# Substitutions in a minibinder against a Burkholderiales transmembrane protein

The surface covered by the binder consisted mainly of β-strands, where nonpolar side chains lay among charged and polar ones, with a helix alongside. It belonged to a transmembrane protein from Burkholderiales, of which the sequence used may represent one domain.

Target sequence: MHTKIITLLRTTVGAAVAAAAFSGCSPKFDWRDFRSAEAPYAVLFPGKPATHTRSISLGGETVKMQMAAAEVDGVTFAVGAAEMADAAHAQAAIAAMKNTMVANIGGTVTSEKQASAAAASGGVSQQQQSIDVEAKGTRNGEALRLVGRFIAKDKRVYQLIVIGKDQHMVNDEIETFMRSFKLN

Starting 63-residue binder: MKKIKVKIVEKRNPDTGERYYYIEVYDDNGDELFPFAFAFIFKDDDDIDELIEFLKEIFENKN

Predicted structure:
């Protein structure tokens, strides 16, 4: 007799807890620190990233690209890193990387910035070049957006990519990812 | 998302005739997911299982 009443109360309490969880403050973007020892950089990902290394064709070279990526709401946040034959090849490769990414979404560049930096550290000059790009495209009738940063530092190249359906792209979260990237 | 479908698409460079491959990824509803747009180098005897597991880890795991 009393067992039926207790079961109903537990079910009611369980439903109320589930409803409260839907109204909870759980962040959609669970930012996590990621550090790559092989291609030394640090970055925040909006969740636990997956990693993979694979040979790709880049700037007429076959290179091993180290990849890390996480996805939130159909938006992919990714870092690629590779070592080119030398600094001149790295500097040439970042334009090719940008062009490939824009072309893959059938895209049109909507914003592009290039930057160069030279720094002396312990009497050694270091060269760094970057291309920051925004592009829009379409795929299967869907509006797409790409935000990319392509960096050449010495003989290494890096790419930071945020790509997805335009309606799912959140500027503040994209900026969190892009600003978090540091070379070590 | 519960499962993905992976499609390896062979293309030809129309100027050189050179073959290349890329990967299309789709969710259960047939909506495309975007793994990154790398030109992957595949040969007939290449093992792509690690790449498939990478894609599953990105898109099938909940963050």
């Amino acid at each position: 007799m009393h067992t039926k009443i207790i079961t109903l109360l537990r079910t009611t309490v369980g439903a109320a807890v589930a409803a409260a969880a839907f109204s909870g403050c759980s962040p959609k973007f669970d930012w996590r620190d990621f550090r790559s020892a092989e291609a030394p950089y640090a970055v925040l990902f909006p969740g636990k990233p997956a990693t993979h290394t694979r040979s790709i064709s880049l700037g007429g070279e076959t290179v091993k690209m180290q990849m890390a990526a996480a996805e939130v709401d159909g938006v992919t946040f990714a870092v690629g890193a590779a070592e080119m034959a030398d600094a001149a090849h790295a500097q040439a490769a970042i334009a090719a990387m940008k062009n490939t990414m824009v072309a893959n979404i059938g895209g049109t560049v909507t914003s592009e910035k290039q930057a160069s930096a030279a720094a002396a550290s312990g009497g050694v000059s270091q060269q760094q070049q970057s291309i920051d790009v925004e592009a829009k495209g379409t795929r299967n009738g869907e509006a797409l957006r790409l935000v990319g940063r392509f960096i050449a530092k010495d003989k290494r190249v890096y790419q930071l990519i945020v790509i997805g359906k335009d309606q799912h792209m959140v500027n503040d979260e994209i900026e969190t990812f892009m600003r978090s990237f540091k070379l070590n | 998302m519960k499962k993905i479908k992976v499609k390896i698409v062979e293309k030809r460079n129309p100027d050189t005739g050179e073959r290349y491959y890329y990967i299309e990824v789709y969710d259960d509803n047939g909506d495309e997911l975007f793994p990154f747009a790398f030109a992957f180098i595949f040969k007939d005897d290449d093992d792509i299982d690690e790449l498939i597991e990478f894609l599953k880890e990105i898109f099938e795991n909940k963050n």

All structures and outcomes were computational predictions, untested by experiment. Each variant was made from, and compared with, the best design up to that point, termed the incumbent.

## Variant 1: E24→S and F54→Y

Were the binder to take on E24→S and F54→Y, the predicted result would be a large loss of binding. Strand residue E24 had no stable contact, whereas helical F54 lay against target A50, T51, H52 and M67. The variant could not be placed reliably on the target. Burying a hydroxyl may have been costly, although an effect of S24 on folding remained possible.

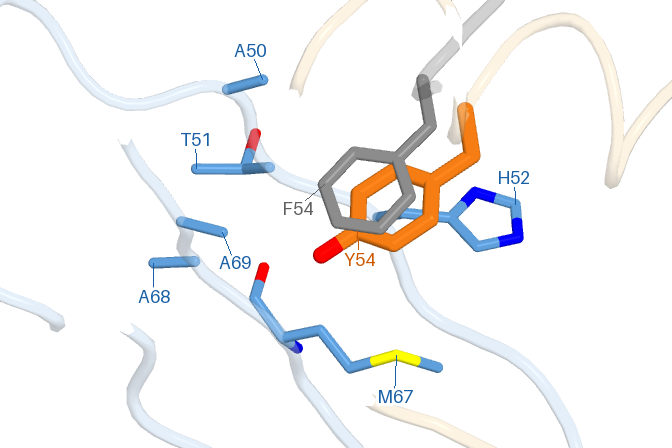
F54→Y overlaid on the earlier pose near target A50, T51, H52 and M67, with the old side chain gray, the new one orange and target residues blue. Throughout, dashed lines are the polar contacts of just the one model drawn; the text counts only contacts that most of the models share.

## Variant 2: A37→S, L51→F and I58→V

After A37→S, L51→F and I58→V, the binder showed a predicted gain in affinity, and all three were carried forward. Loop residue A37 had only grazed the target helix, but serine hydrogen-bonded to target N104. In the binder's helix, position 51 moved from target R54 to H52, a plausible partner for an aromatic ring, while V58 kept target A69 and added A70. Their contributions could not be separated.

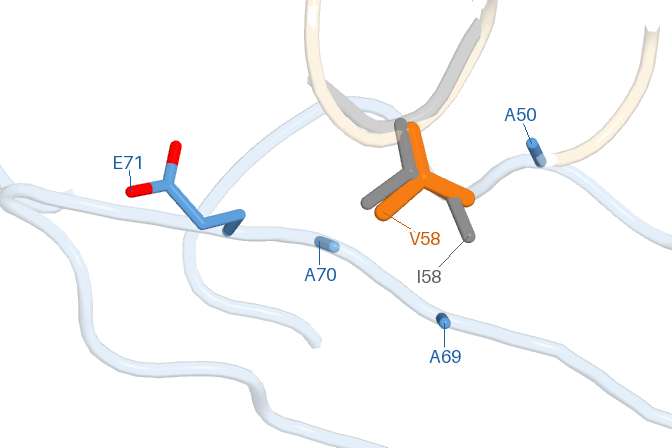
I58→V beside target A50, A69, A70 and E71.

## Variant 3: E32→Q, F36→P and F38→A

With E32→Q, F36→P and F38→A engineered into its loop, the binder was predicted to be an essentially unchanged partner, and the incumbent stayed. A hydrogen bond replaced the salt bridge from position 32 to target R139. P36 exchanged target M67, A78 and V79 for A69, and A38 gave up packing against target I56, M97 and Q159. Binder S37 also lost target N104. A new backbone hydrogen bond from binder F34 to target T76 may have offset these losses.

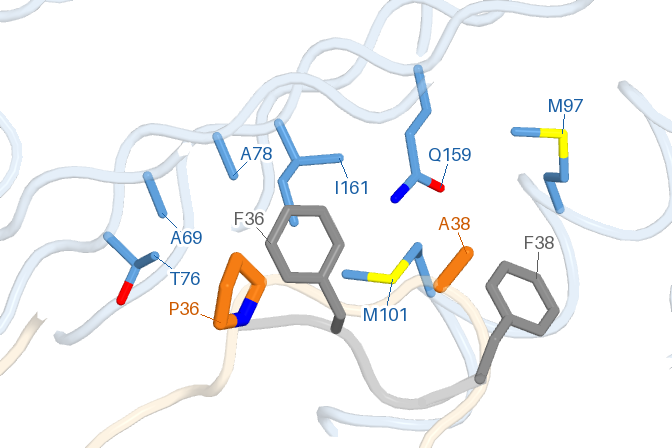
F36→P and F38→A near target A69, A78, M97 and Q159.

## Variant 4: Y22→V, S37→E and F42→I

As a result of Y22→V, S37→E and F42→I, predicted affinity decreased, and the variant was set aside. Strand position 22 made no lasting contact in either form. E37 lost the hydrogen bond to target N104 and brought a charge near target I56, M65 and M101, probably an unfavorable setting. I42 lost the contact that the flat phenylalanine ring had made with target R54.

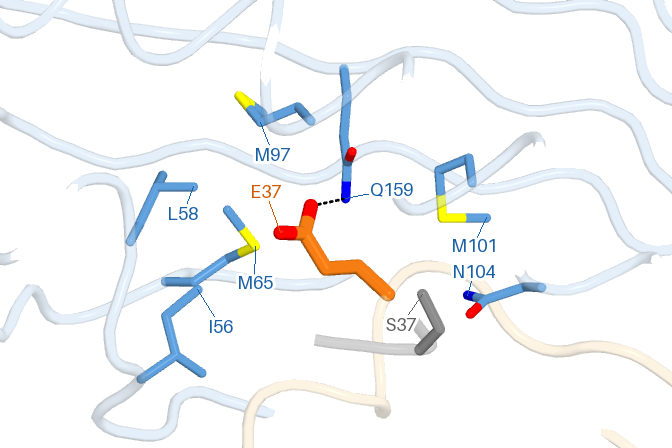
S37→E near target I56, M65, M101 and N104.

## Variant 5: F36→W and N63→Q

In essence, F36→W and N63→Q boosted predicted binding, and this variant became the incumbent. The larger ring kept target M67 and A78, traded V79 for A69, and hydrogen-bonded to target Q159, which phenylalanine's side chain cannot do. Binder P35 also settled against target T76, although S37 lost its hydrogen bond. Since terminal position 63 held no steady contact, tryptophan was the likelier cause.

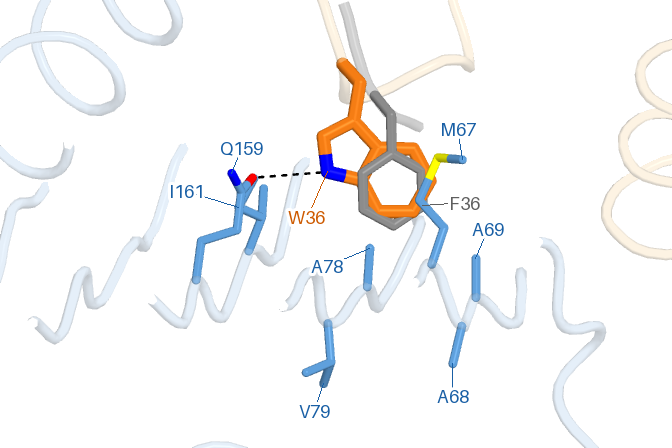
F36→W among target M67, A69, A78 and Q159.

## Variant 6: S37→G and F40→Y

The finding for S37→G and F40→Y was that predicted binding deteriorated, so neither was adopted. G37 no longer packed against target N104, and loop position 40 lost target R54, I56 and M67. The binder shifted, giving up the contacts of its L33 and P35 with target T76. Glycine may have loosened the loop, or the added hydroxyl may have fitted poorly.

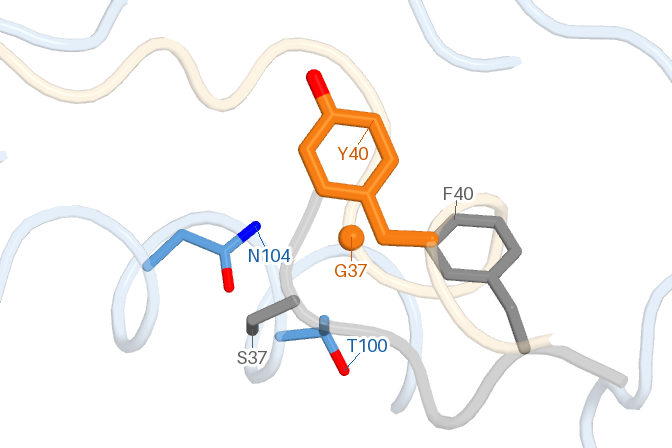
S37→G and F40→Y near target T100 and N104, with the old binder overlaid on the new pose.

## Variant 7: I41→Q and F51→L

Introducing I41→Q and F51→L produced a large predicted loss of binding, leaving the incumbent in place. Loop residue I41 had formed a backbone-to-backbone hydrogen bond with target S55 and packed against target S55, I56 and T62. In the shifted pose Q41 retained none of this, and L51 only brushed target H52 and R54. Isoleucine's β-branched shape favors an extended backbone and may have supported the pairing.

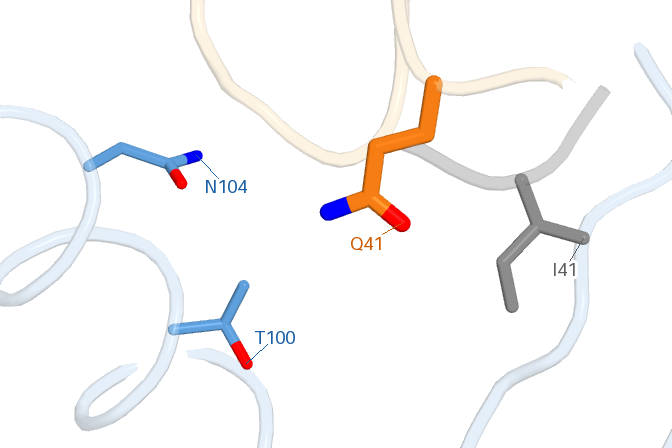
I41→Q near target T100 and N104, with the old binder overlaid on the new pose.

## Variant 8: D31→Q and F38→L

After D31→Q and F38→L, the binder showed a predicted loss in affinity relative to the incumbent, which was retained. Loop position 31 exchanged its salt bridge with target K165 for a neutral hydrogen bond. Position 38 left target I56 and M65 for T100 as the pose moved. Either the missing charge or the altered nonpolar packing could have been responsible.

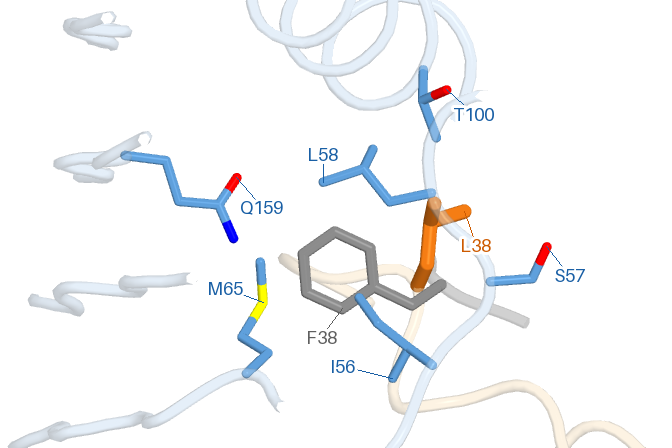
F38→L near target I56, M65 and T100.

## Variant 9: E18→K and F40→Y

With E18→K and F40→Y built in, the binder was predicted to be a tighter partner, and both were kept. Strand position 18 had no stable contact, and Y40 covered target R54, I56 and M67 just as phenylalanine had. Binder W36 gained target V79 and binder F54 gained target M67, but other contacts lapsed, so the contacts offered no clear explanation. Tyrosine was evidently tolerable here, pointing to glycine, or the combination, as the difficulty in variant 6.

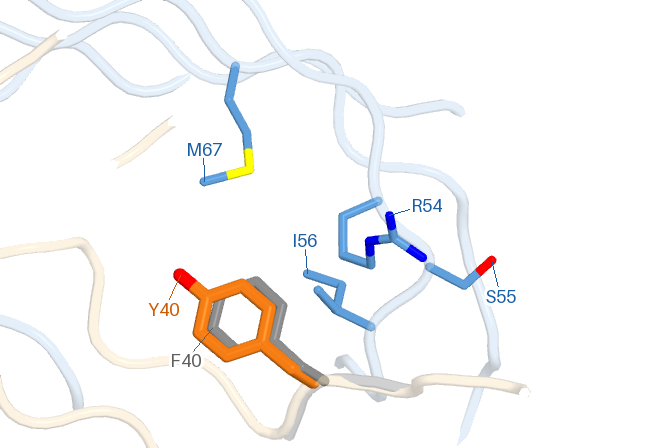
F40→Y beside target R54, S55, I56 and M67.

## Variant 10: S37→T, F38→V and F54→L

As a result of S37→T, F38→V and F54→L, predicted affinity fell sharply, and the incumbent stood. No dependable pose emerged. S37 had been marginal, but F38 had rested on target I56 and M65, and F54 on target A50, T51, H52 and M67. Shrinking both rings at once plausibly left too little nonpolar surface to anchor the loop and helix.

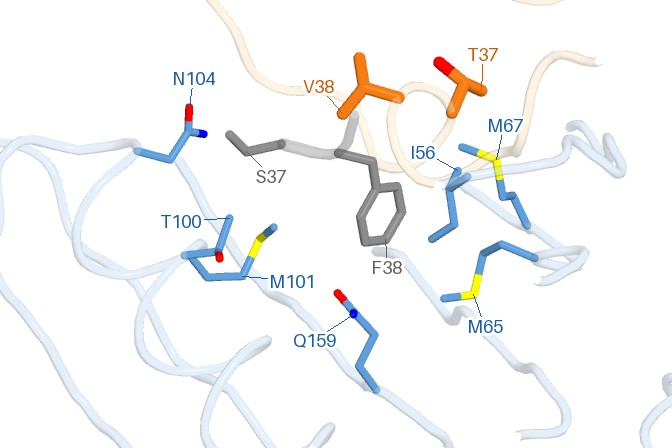
F38→V and S37→T overlaid on the earlier pose near target I56, M65, M67 and M101.

## Variant 11: W36→P, N61→K and Q63→D

The effect of W36→P, N61→K and Q63→D was to strengthen predicted binding, making this the incumbent. Proline kept only target M67 from tryptophan's broad footprint and lost the hydrogen bond to target Q159. However, binder F34 gained a backbone hydrogen bond to target T76, as in variant 3, suggesting that proline shaped the loop favorably. Near the C-terminus, K61 formed a salt bridge and a hydrogen bond with target E71, where asparagine had made no steady contact; binder K2 lost its own bridge to that residue. D63 had no lasting partner, and no substitution could be credited alone.

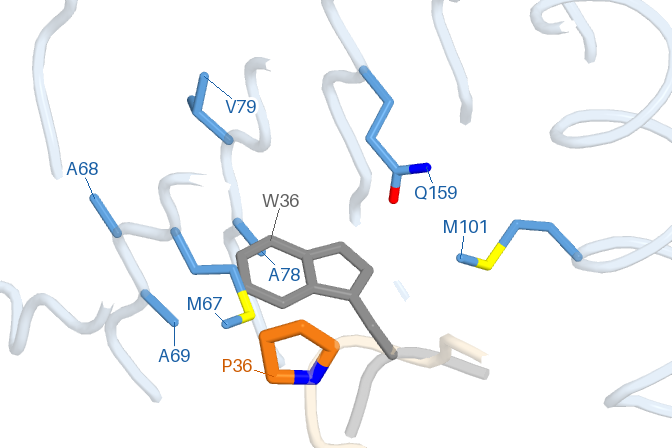
W36→P near target M67, A69, A78 and Q159.

## Variant 12: D31→N and I41→P

For D31→N and I41→P, the conclusion was that predicted binding deteriorated severely, and both were discarded. N31 still hydrogen-bonded to target K165 but lost the salt bridge. Proline, which lacks a backbone NH, gave up the pairing with target S55 and the packing on target S55, I56, S57 and T62, bonding to target R54 instead. The binder moved, and its F38 left target I56 and M65.

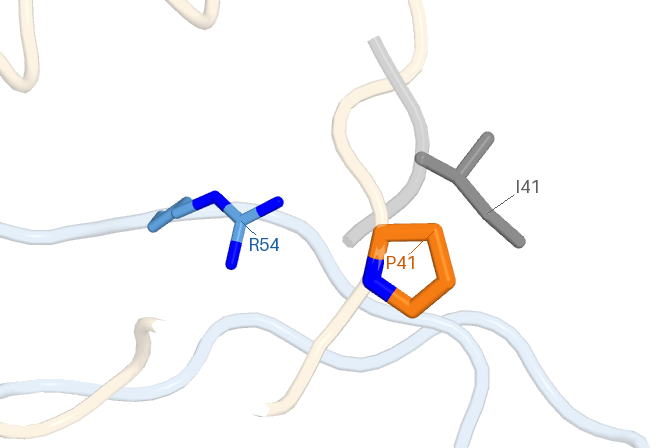
I41→P near target R54, with the old binder overlaid on the new pose.

## Variant 13: D31→N and D45→L

Adopting D31→N and D45→L would, by prediction, bring a large loss of binding, so the incumbent remained. Helical D45 had no steady contact, and leucine scarcely reached target R54. Neutralizing D31 removed a possible repulsion from target E142 but also the salt bridge with target K165. All three variants lacking this aspartate shifted and fared worse, suggesting that its charge helped position the loop, although it was never replaced alone.

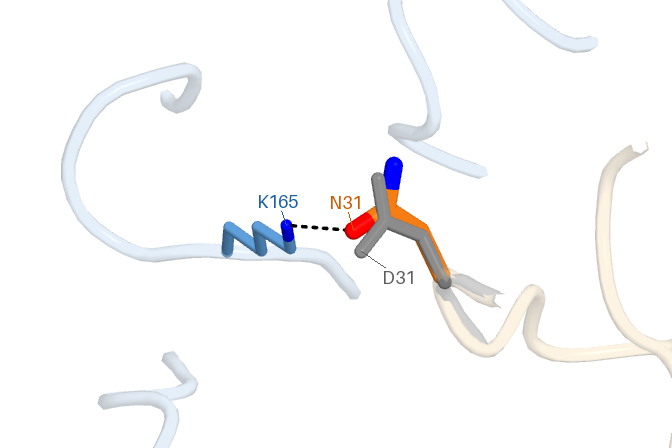
D31→N beside target K165.

## Variant 14: F34→A and F54→V

After F34→A and F54→V, the binder showed a steep predicted loss in affinity and was not retained. Its position on the target became uncertain. Loop residue F34 had packed against target L144, I163 and G164, a patch that alanine was probably too small to cover. Valine likewise removed the ring lying over target A50, T51, H52 and M67.

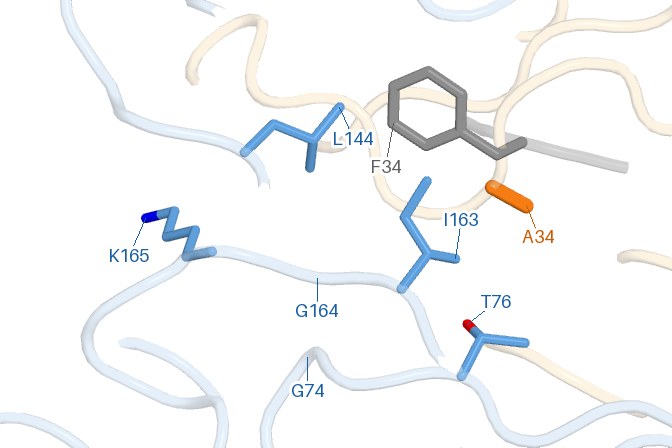
F34→A near target T76, L144, I163 and G164.

## Variant 15: I41→M and E50→I

Given I41→M and E50→I, the binder was predicted to be a far looser partner, and the incumbent was kept. Helical position 50 lost its salt bridge with target R54. M41, like Q41 and P41, lost the pairing with target S55 and the surrounding packing. Because methionine is also nonpolar, isoleucine's shape may have mattered, though each replacement came with a second substitution.

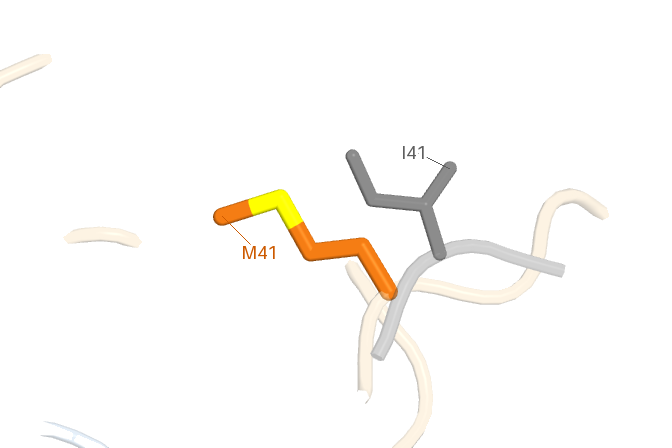
I41→M, with the old binder overlaid on the new pose and no target residue near enough to draw.

## Variant 16: E32→Q, F38→A and D47→E

As a result of E32→Q, F38→A and D47→E, predicted affinity dropped greatly, and none was kept. Helical E47 preserved the salt bridge with target R54, but Q32 lost that with target R139. A38 retained target I56 while losing M65, M67 and Q159, and the shifted pose pulled binder F34 from target T76, L144 and I163. The first two substitutions had been tolerated in variant 3, so either their cost depended on the surrounding sequence or the longer E47 contributed.

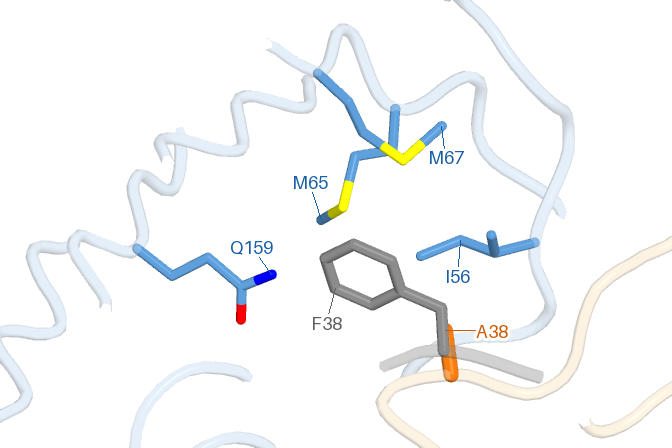
F38→A beside target I56, M65, M67 and Q159.

## Variant 17: K2→H and S37→R

Overall, K2→H and S37→R left predicted binding about as it was, and the incumbent stayed. Position 2 had no stable contact in either form. R37 kept target M101 and added packing and a hydrogen bond with target N104. The position thus accommodated a long side chain, but the extra contacts brought no evident benefit.

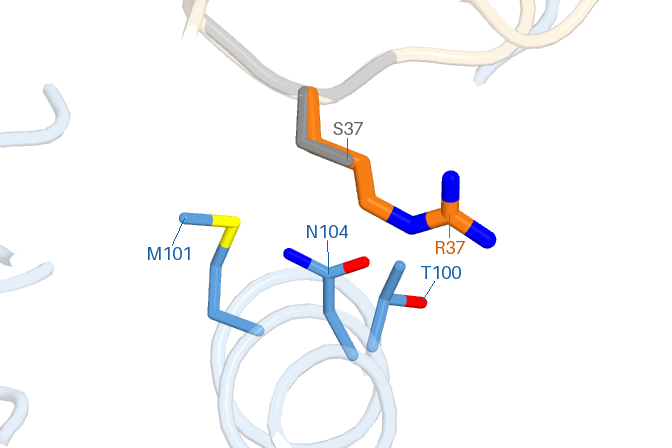
S37→R beside target T100, M101 and N104.

## The final design and the target's preferences

Variant 11 was the best design overall, with a confidently modelled interface and predicted binding far better than at the start. It carried E18→K, F36→P, A37→S, F40→Y, L51→F, I58→V, N61→K and N63→D.

Final sequence: MKKIKVKIVEKRNPDTGKRYYYIEVYDDNGDELFPPSFAYIFKDDDDIDEFIEFLKEVFEKKD

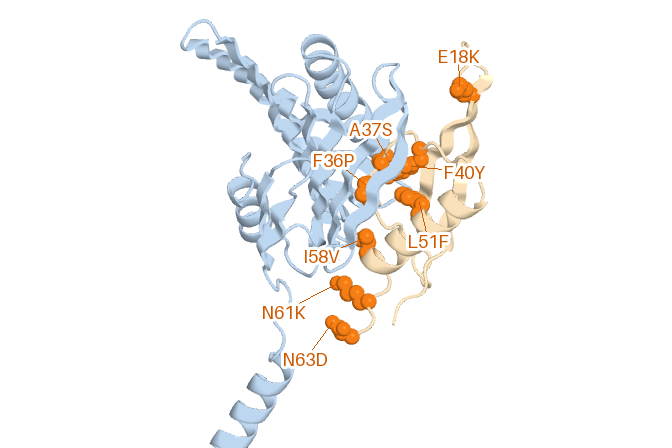
The final complex, with the target pale blue, the binder pale orange and side chains differing from the start as orange spheres.

Although substitutions were always tested in groups, the predictions favored an aromatic core: binder F34 on target L144 and I163, F38 on target I56, M65 and M67, and F54 across target A50 to H52 and M67. Binder Y40 and F42 lay against target R54, and F51 against target H52. Isoleucine was preferred at binder position 41, whose backbone paired with target S55. Around this core, the predictions favored complementary charges: binder D31 with target K165, E32 with R139, D47 and E50 with R54, and K61 with E71.

Binder position 36 accepted tryptophan or proline, and position 37 serine or arginine. The changes to avoid, on these predictions, were replacing F54 or I41, neutralizing D31, and shrinking F34 or, in most settings, F38.